# A minibinder against a DjlA N-terminal domain-containing protein

The starting design was a 74-residue helical minibinder that lay against its target mainly through its first and third helices. The target was a co-chaperone DjlA N-terminal domain-containing protein from candidate-phyla bacteria. All structures and binding effects described here were computed, not measured.

Target sequence: MSSKLPAALGRTYLRCLILMARADGKILPEEIDFINAQAELLGLEERVLWAEVPNDLSFVEAAAVSPETALQIIKDCIFLANADGEYSPNERELLELLCARLGIRQEAFERLEARLIGLWRLIDRMRETYRPPADQNKGDRDRAGRPPRS

Starting design: FKEHVLEFIGQLEDPAAKEEVRQAYRAFMKSPLAGDPKAQMQFLQQVADFVAESILADTLREMQGLDGLRRHNN

Predicted structure:
């Protein structure tokens, strides 16, 4: 991600990620690490408190978000939703609502979603190929769908 | 390794983008790091990032075209 965001847009981005992580009722350590890393890159780690994030999209203002930024938000939300190997109906519903709020048409979202899920699966296979030998148990991959953190 | 690069290239729709990755792959394979799994993983991650950005660029173009048609006809 090469773009720098104003602080208000950076907070919106991080809040979207936090909502996605909460959507299935279980927050994985990998999701926490990803969100914290993004907050650090944006200089916002102390300015977005997880407890203060609403459970709805009220903080999203479509007029304040460029189409490029909106697509970056959606991309990382999709990757985050797929992080545990399960892309739940709750997470997808949230993404559809977010797209509507950001001005992304359903047709564009559906095509983007399909392409990014395909890419994520290639990334996941790549990670398994280069995983340290101690964790290289083929059976775990077939059942878990998500590599362990360590 | 090569199979992963080809799979990522398959995710691209723009022929120029595909060729850019092919050229980067050829350059990587000429380097002294071509056999190093750590370097291979780093290269693949860079390709994956490039593919993600290309997908977003394609989507942005589709949105701009759809917005223009929709606004004009309705």
């Amino acid at each position: 991600m090469s773009s720098k965001l104003p602080a208000a847009l950076g907070r919106t981005y991080l809040r979207c990620l936090i909502l996605m992580a909460r959507a299935d009722g279980k927050i994985l350590p990998e999701e926490i690490d990803f969100i914290n890393a993004q907050a650090e890159l944006l200089g916002l780690e102390e300015r977005v408190l997880w407890a203060e994030v609403p459970n709805d999209l009220s903080f999203v203002e479509a007029a304040a978000v460029s189409p490029e930024t909106a697509l970056q938000i959606i991309k990382d939300c999709i990757f985050l939703a797929n992080a545990d190997g399960e892309y739940s109906p709750n997470e997808r519903e949230l993404l559809e609502l977010l797209c509507a709020r950001l001005g992304i048409r359903q047709e564009a979202f559906e095509r983007l979603e399909a392409r990014l899920i395909g890419l994520w699966r290639l990334i996941d296979r790549m990670r398994e190929t280069y995983r340290p030998p101690a964790d290289q148990n083929k059976g775990d991959r077939d059942r878990a769908g998500r590599p362990p953190r360590s | 390794f090569k199979e992963h690069v080809l799979e990522f290239i398959g995710q691209l729709e723009d022929p120029a983008a595909k060729e850019e990755v092919r050229q980067a792959y050829r350059a990587f394979m000429k380097s002294p790091l071509a056999g190093d799994p750590k370097a291979q993983m780093q290269f693949l991650q860079q390709v994956a990032d490039f593919v993600a950005e290309s997908i977003l660029a394609d989507t942005l173009r589709e949105m701009q075209g759809l917005d223009g048609l929709r606004r004009h006809n309705n």

Binder residues F8, M41, L44, A48, V51 and I55 covered a largely nonpolar helical stripe running from target L116 to Y130. Farther along helix 3, binder L56, T59, L60 and M63 gathered around target L71. Acidic binder side chains paired with target R111, R115 and R125.

Each step modified the best design so far, called the reference.

## F8G and A48K

Binder F8, in helix 1, rested against target L119, L122, I123 and M126, while binder A48, in helix 3, touched I123. With glycine and lysine in their respective places, the design ranked worse and was dropped. G8 only grazed target L122, although K48 reached L119 and I123. Losing the ring probably left nonpolar surface uncovered, but the lysine may also have contributed.

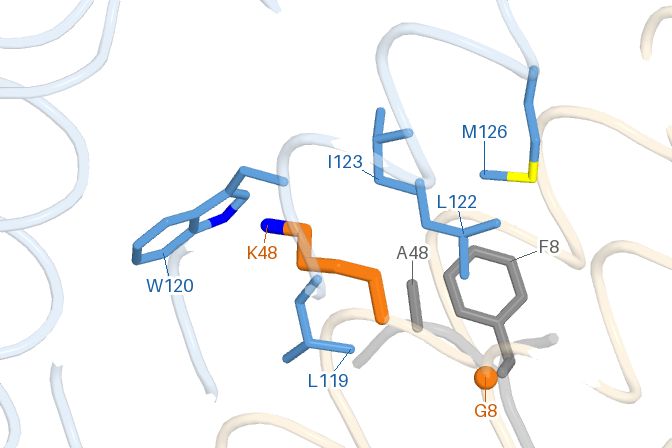
F8G and A48K beside target L119, L122, I123 and M126, with old side chains gray, new ones orange and target residues blue. Each close-up shows one of several predicted models, with close polar atoms joined by dashes; the text counts only contacts that most of the models share.

## T59V

Valine replaced binder T59, which met target L71 and L112 from helix 3. Predicted affinity held level, and the reference stayed. V59 kept both neighbours and added target A108. Exchanging a hydroxyl for a methyl preserves the branched shape, and the added nonpolar contact apparently offered little.

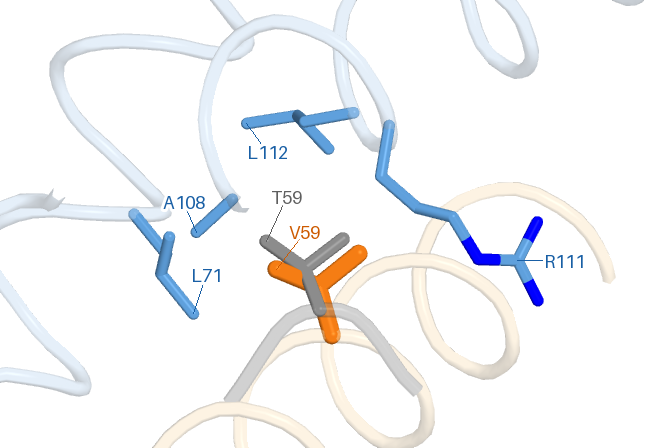
T59V among target L71, A108, R111 and L112.

## F8R and L60F

This step put arginine at binder F8, on the nonpolar stripe, and phenylalanine at binder L60, beside target E68 and L71. The pair was predicted to bind worse and was discarded. R8 retained only target L122, F60 added target P67, and binder I55 lost target L119. Both steps that removed F8 had lost ground, suggesting that the stripe favors a large hydrophobic group, though neither changed F8 alone.

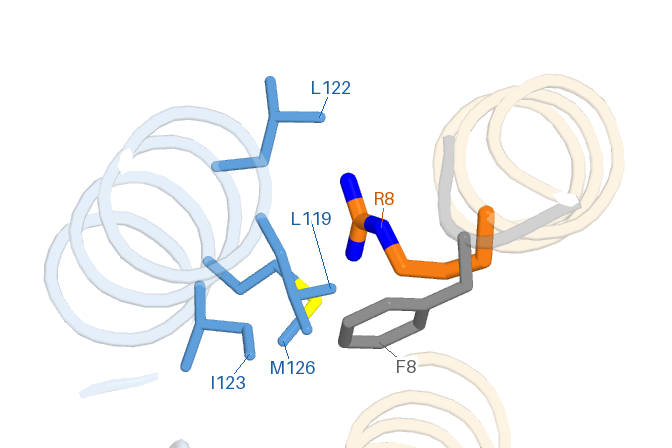
F8R facing target L119, L122, I123 and M126.

## E13D and L56H

The binder's loop residue E13, salt-bridged to target R111 and R115, became aspartate. Binder L56, lying against target L71, Q72, K75 and L112, became histidine. The design ranked about the same, and neither substitution was kept. D13 held only the R115 bridge, while H56 touched target L71 and hydrogen-bonded to E68 and K75. New polar bonds may have offset the lost contacts.

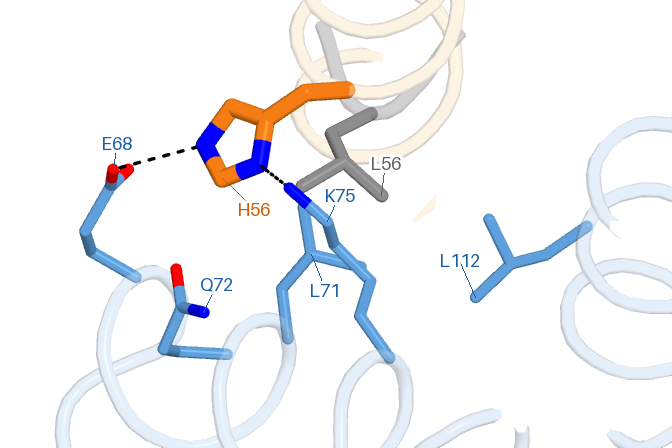
L56H with target E68, L71, Q72, K75 and L112.

## P37L

Early in helix 3, binder P37 leaned on target Y130. Substituting leucine brought neither a predicted gain nor a loss, so proline stayed. L37 scarcely reached the tyrosine, suggesting that this peripheral contact contributed little.

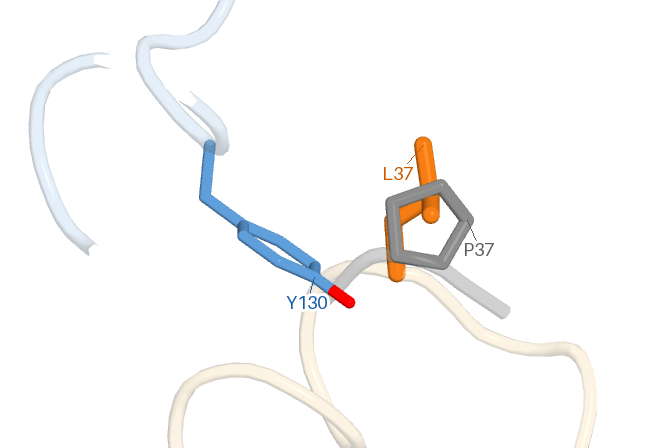
P37L next to target Y130.

## H4F

Binder H4, in helix 1, formed a hydrogen bond to target T129. With phenylalanine there, predicted affinity rose, and this design became the reference. F4 gave up the hydrogen bond but settled against target L122, R125, M126, T129 and Y130. The nonpolar ring probably extended the hydrophobic patch formed by binder F8, one helical turn away. Because the substitution came alone, the gain could be assigned to it.

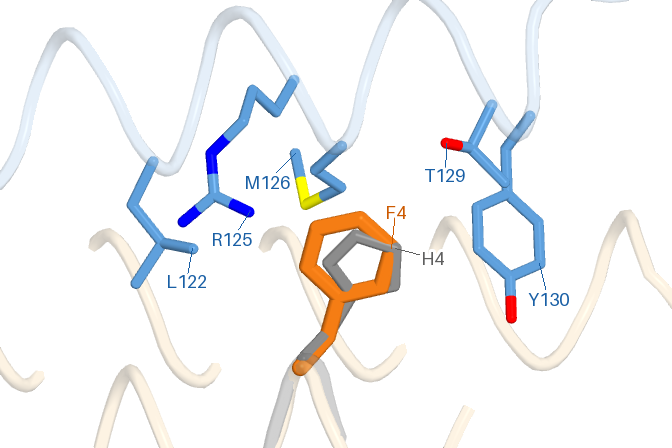
H4F amid target L122, R125, M126, T129 and Y130.

## L60R

In the new reference, binder L60 touched target P67, E68 and L71. An arginine substitution left the ranking essentially unchanged and was not adopted. R60 preserved those contacts and formed a salt bridge with target E68. Such a bridge may barely repay the cost of drawing water away from the charges.

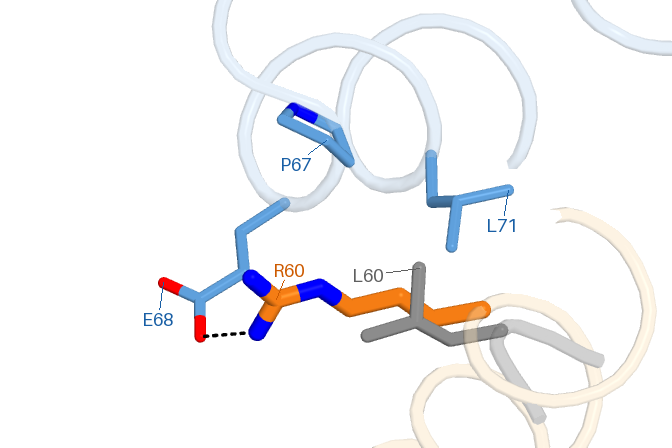
L60R alongside target P67, E68 and L71.

## I55L and M63R

In helix 3, binder I55 contacted target R115, L116 and L119, and binder M63 contacted target L71 and I104. Changed to leucine and arginine respectively, they gave a design that underperformed in silico and was set aside. L55 kept the same partners, whereas R63 shifted to target P67 and hydrogen-bonded to the backbone of target G103. Loss of methionine's nonpolar contacts is a plausible cause, although leucine's different shape could also have mattered.

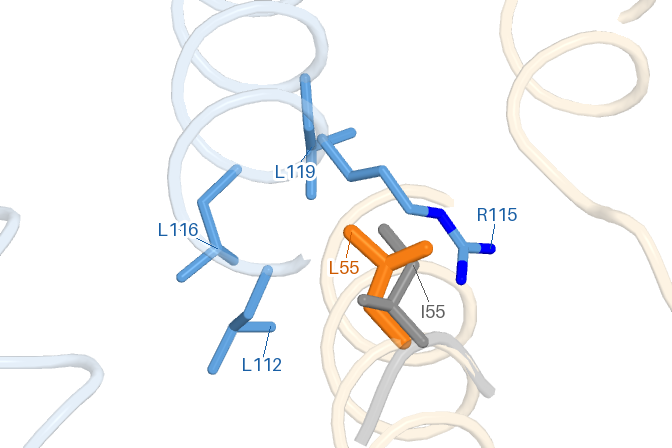
I55L near target L112, R115, L116 and L119.

## E13K

Lysine reversed the charge of binder E13, which in this reference lay against target R115 and formed a salt bridge with it. The design was predicted to bind about as well, and glutamate remained. K13 still touched R115, now with like charges close together. The bridge therefore seemed dispensable, perhaps because water screened the charges at this loop.

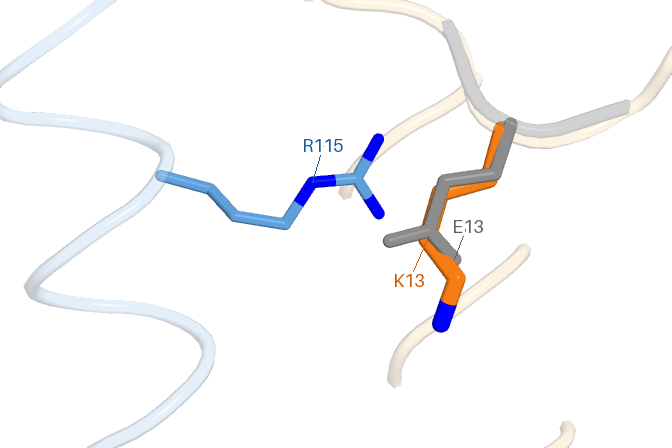
E13K beside target R115.

## I55T

Binder I55, seated against target R115, L116 and L119, was changed to threonine. The result was a predicted loss, so isoleucine stayed. T55 touched and hydrogen-bonded to R115 but lost both leucines, and neighbouring binder L56 lost target L71. The smaller, polar side chain probably could not cover the hydrophobic surface, and its hydrogen bond did not appear to compensate.

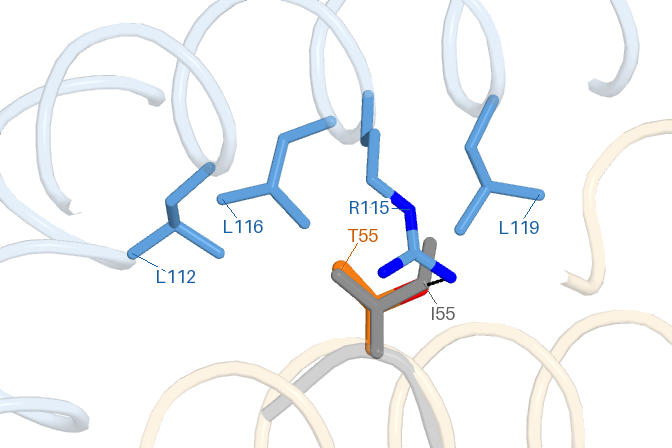
I55T with target L112, R115, L116 and L119.

## Q11L and Q64L

Leucine replaced both binder Q11, whose backbone hydrogen-bonded to target R115 from helix 1, and binder Q64, a helix 3 residue without a lasting target contact. The variant ranked level with the reference, which stood. L11 kept the backbone bond and added target G118 and L119, while L64 remained unengaged. The contacts do not explain why the extra packing brought nothing.

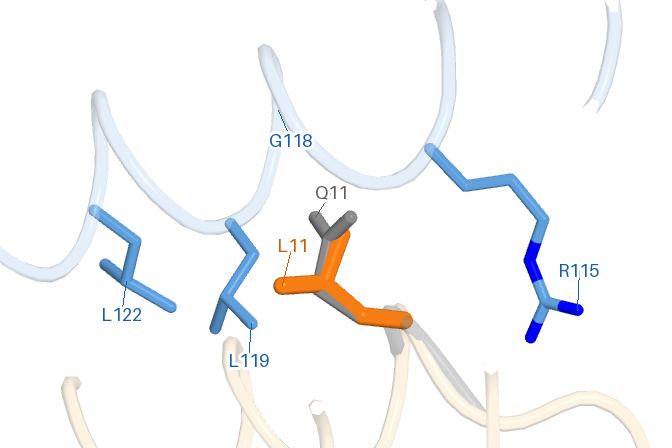
Q11L near target R115, G118, L119 and L122.

## E13R

Binder E13, the loop partner of target R115, was exchanged for arginine. Predicted affinity scarcely moved, and the substitution was not retained. R13 lay against R115 without a salt bridge. Like the lysine result, this suggested that charge mattered little here.

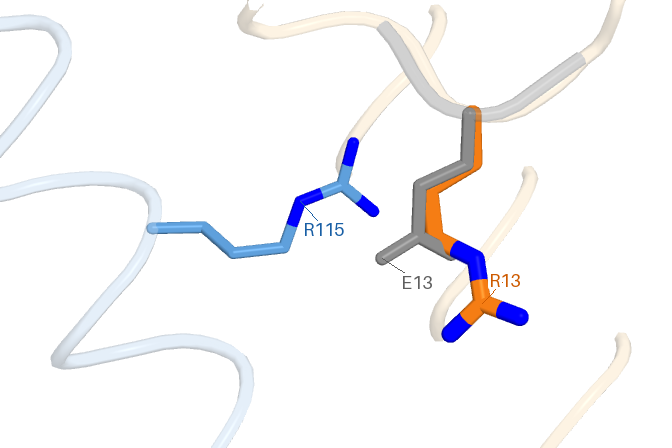
E13R next to target R115.

## A52Q and E53P

Midway along helix 3, binder A52, which just brushed target K75 and L119, became glutamine. Binder E53, hydrogen-bonded to target Q72, became proline. The pair performed comparably in silico and was not carried forward. Q52 contacted target K75, L116 and L119 and hydrogen-bonded to W120. P53 made no stable contact, and binder I55 and L56 lost some packing. Glutamine's added reach may have balanced the strain that proline usually puts on a helix.

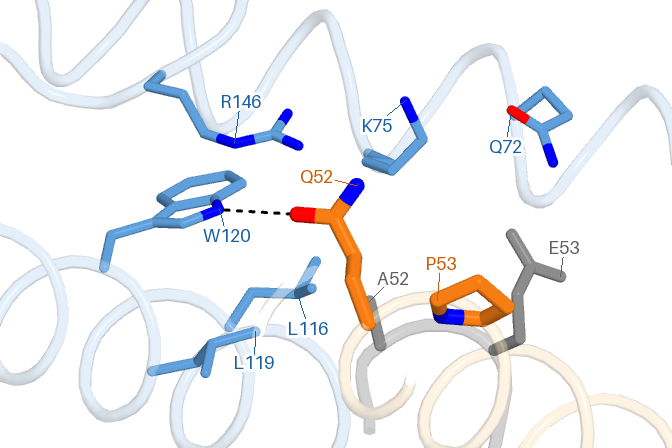
A52Q and E53P among target Q72, K75, L116, L119 and W120.

## F1M and T59A

Methionine replaced the binder's N-terminal F1, which only skimmed target Y130, and alanine replaced binder T59, which in this reference touched target L71. The design was predicted to bind far better and became the reference. M1 still only skimmed Y130, A59 still touched L71, and binder L56 lost target L112, so the contacts do not account for the gain. Alanine favors helices more than threonine or valine does, which would fit the neutral T59V result, but neither substitution was tested alone.

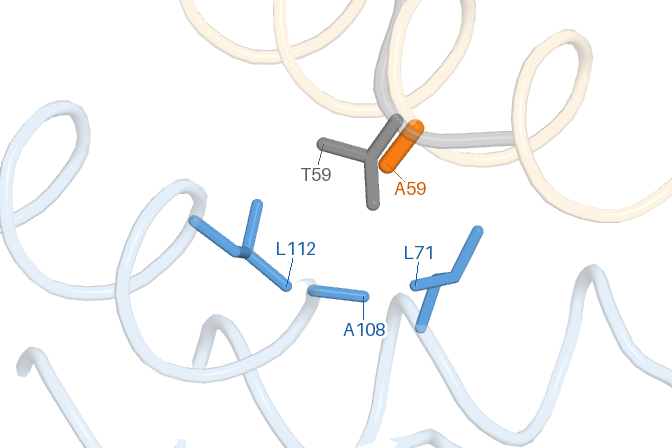
T59A with target L71, A108 and L112.

## K30R and M41F

Binder K30, in helix 2 and without a regular target partner, became arginine. Binder M41, which lay against target M126, R127 and Y130 from helix 3, became phenylalanine. No appreciable change in binding was predicted, and the reference was kept. R30 stayed unengaged and F41 met the same residues, while binder P37 lost target Y130. Either hydrophobic side chain seemed able to cover this patch.

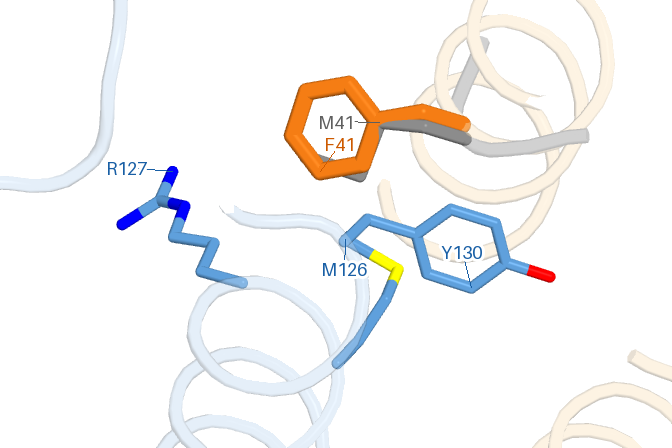
M41F facing target M126, R127 and Y130.

## L56I

Isoleucine took the place of binder L56, which contacted target L71, Q72 and K75. The two designs ranked about equally, and leucine stayed. I56 kept L71 and K75 but lost Q72. As with histidine earlier, the site appeared to tolerate a change of shape.

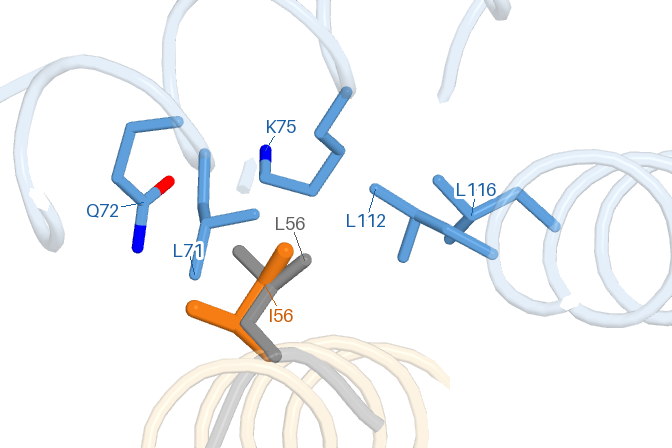
L56I near target L71, Q72 and K75.

## The resulting design

The best design carried F1M, H4F and T59A. It ranked far better than the starting design, and its interface was modelled with confidence.

Final sequence: MKEFVLEFIGQLEDPAAKEEVRQAYRAFMKSPLAGDPKAQMQFLQQVADFVAESILADALREMQGLDGLRRHNN

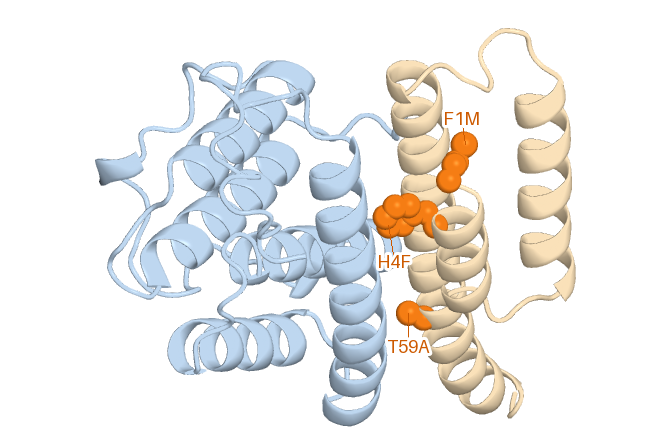
The whole final complex, with the target pale blue, the binder pale orange and the side chains changed by F1M, H4F and T59A as orange spheres.

## What this target wants from a binder

The predictions favor nonpolar coverage of the target stripe from L116 to Y130. The clearest evidence supports phenylalanine at binder position 4 and isoleucine at 55. Phenylalanine at 8 probably matters too, supported by M41, L44, A48 and V51 along helix 3. Around target L71, the best model uses binder L56, A59, L60 and M63. Alanine at 59 is favored together with methionine at 1, though their separate contributions are unknown.

The predictions argue against shrinking binder position 55 to polar threonine and, less directly, against glycine or arginine at 8 and arginine at 63. Binder positions 13, 37, 56 and 60 each tolerated a single substitution without benefit. Adding or removing a salt bridge did little to predicted affinity, whereas trading a hydrogen bond for broad hydrophobic contact on the stripe raised it, and the reverse trade lowered it.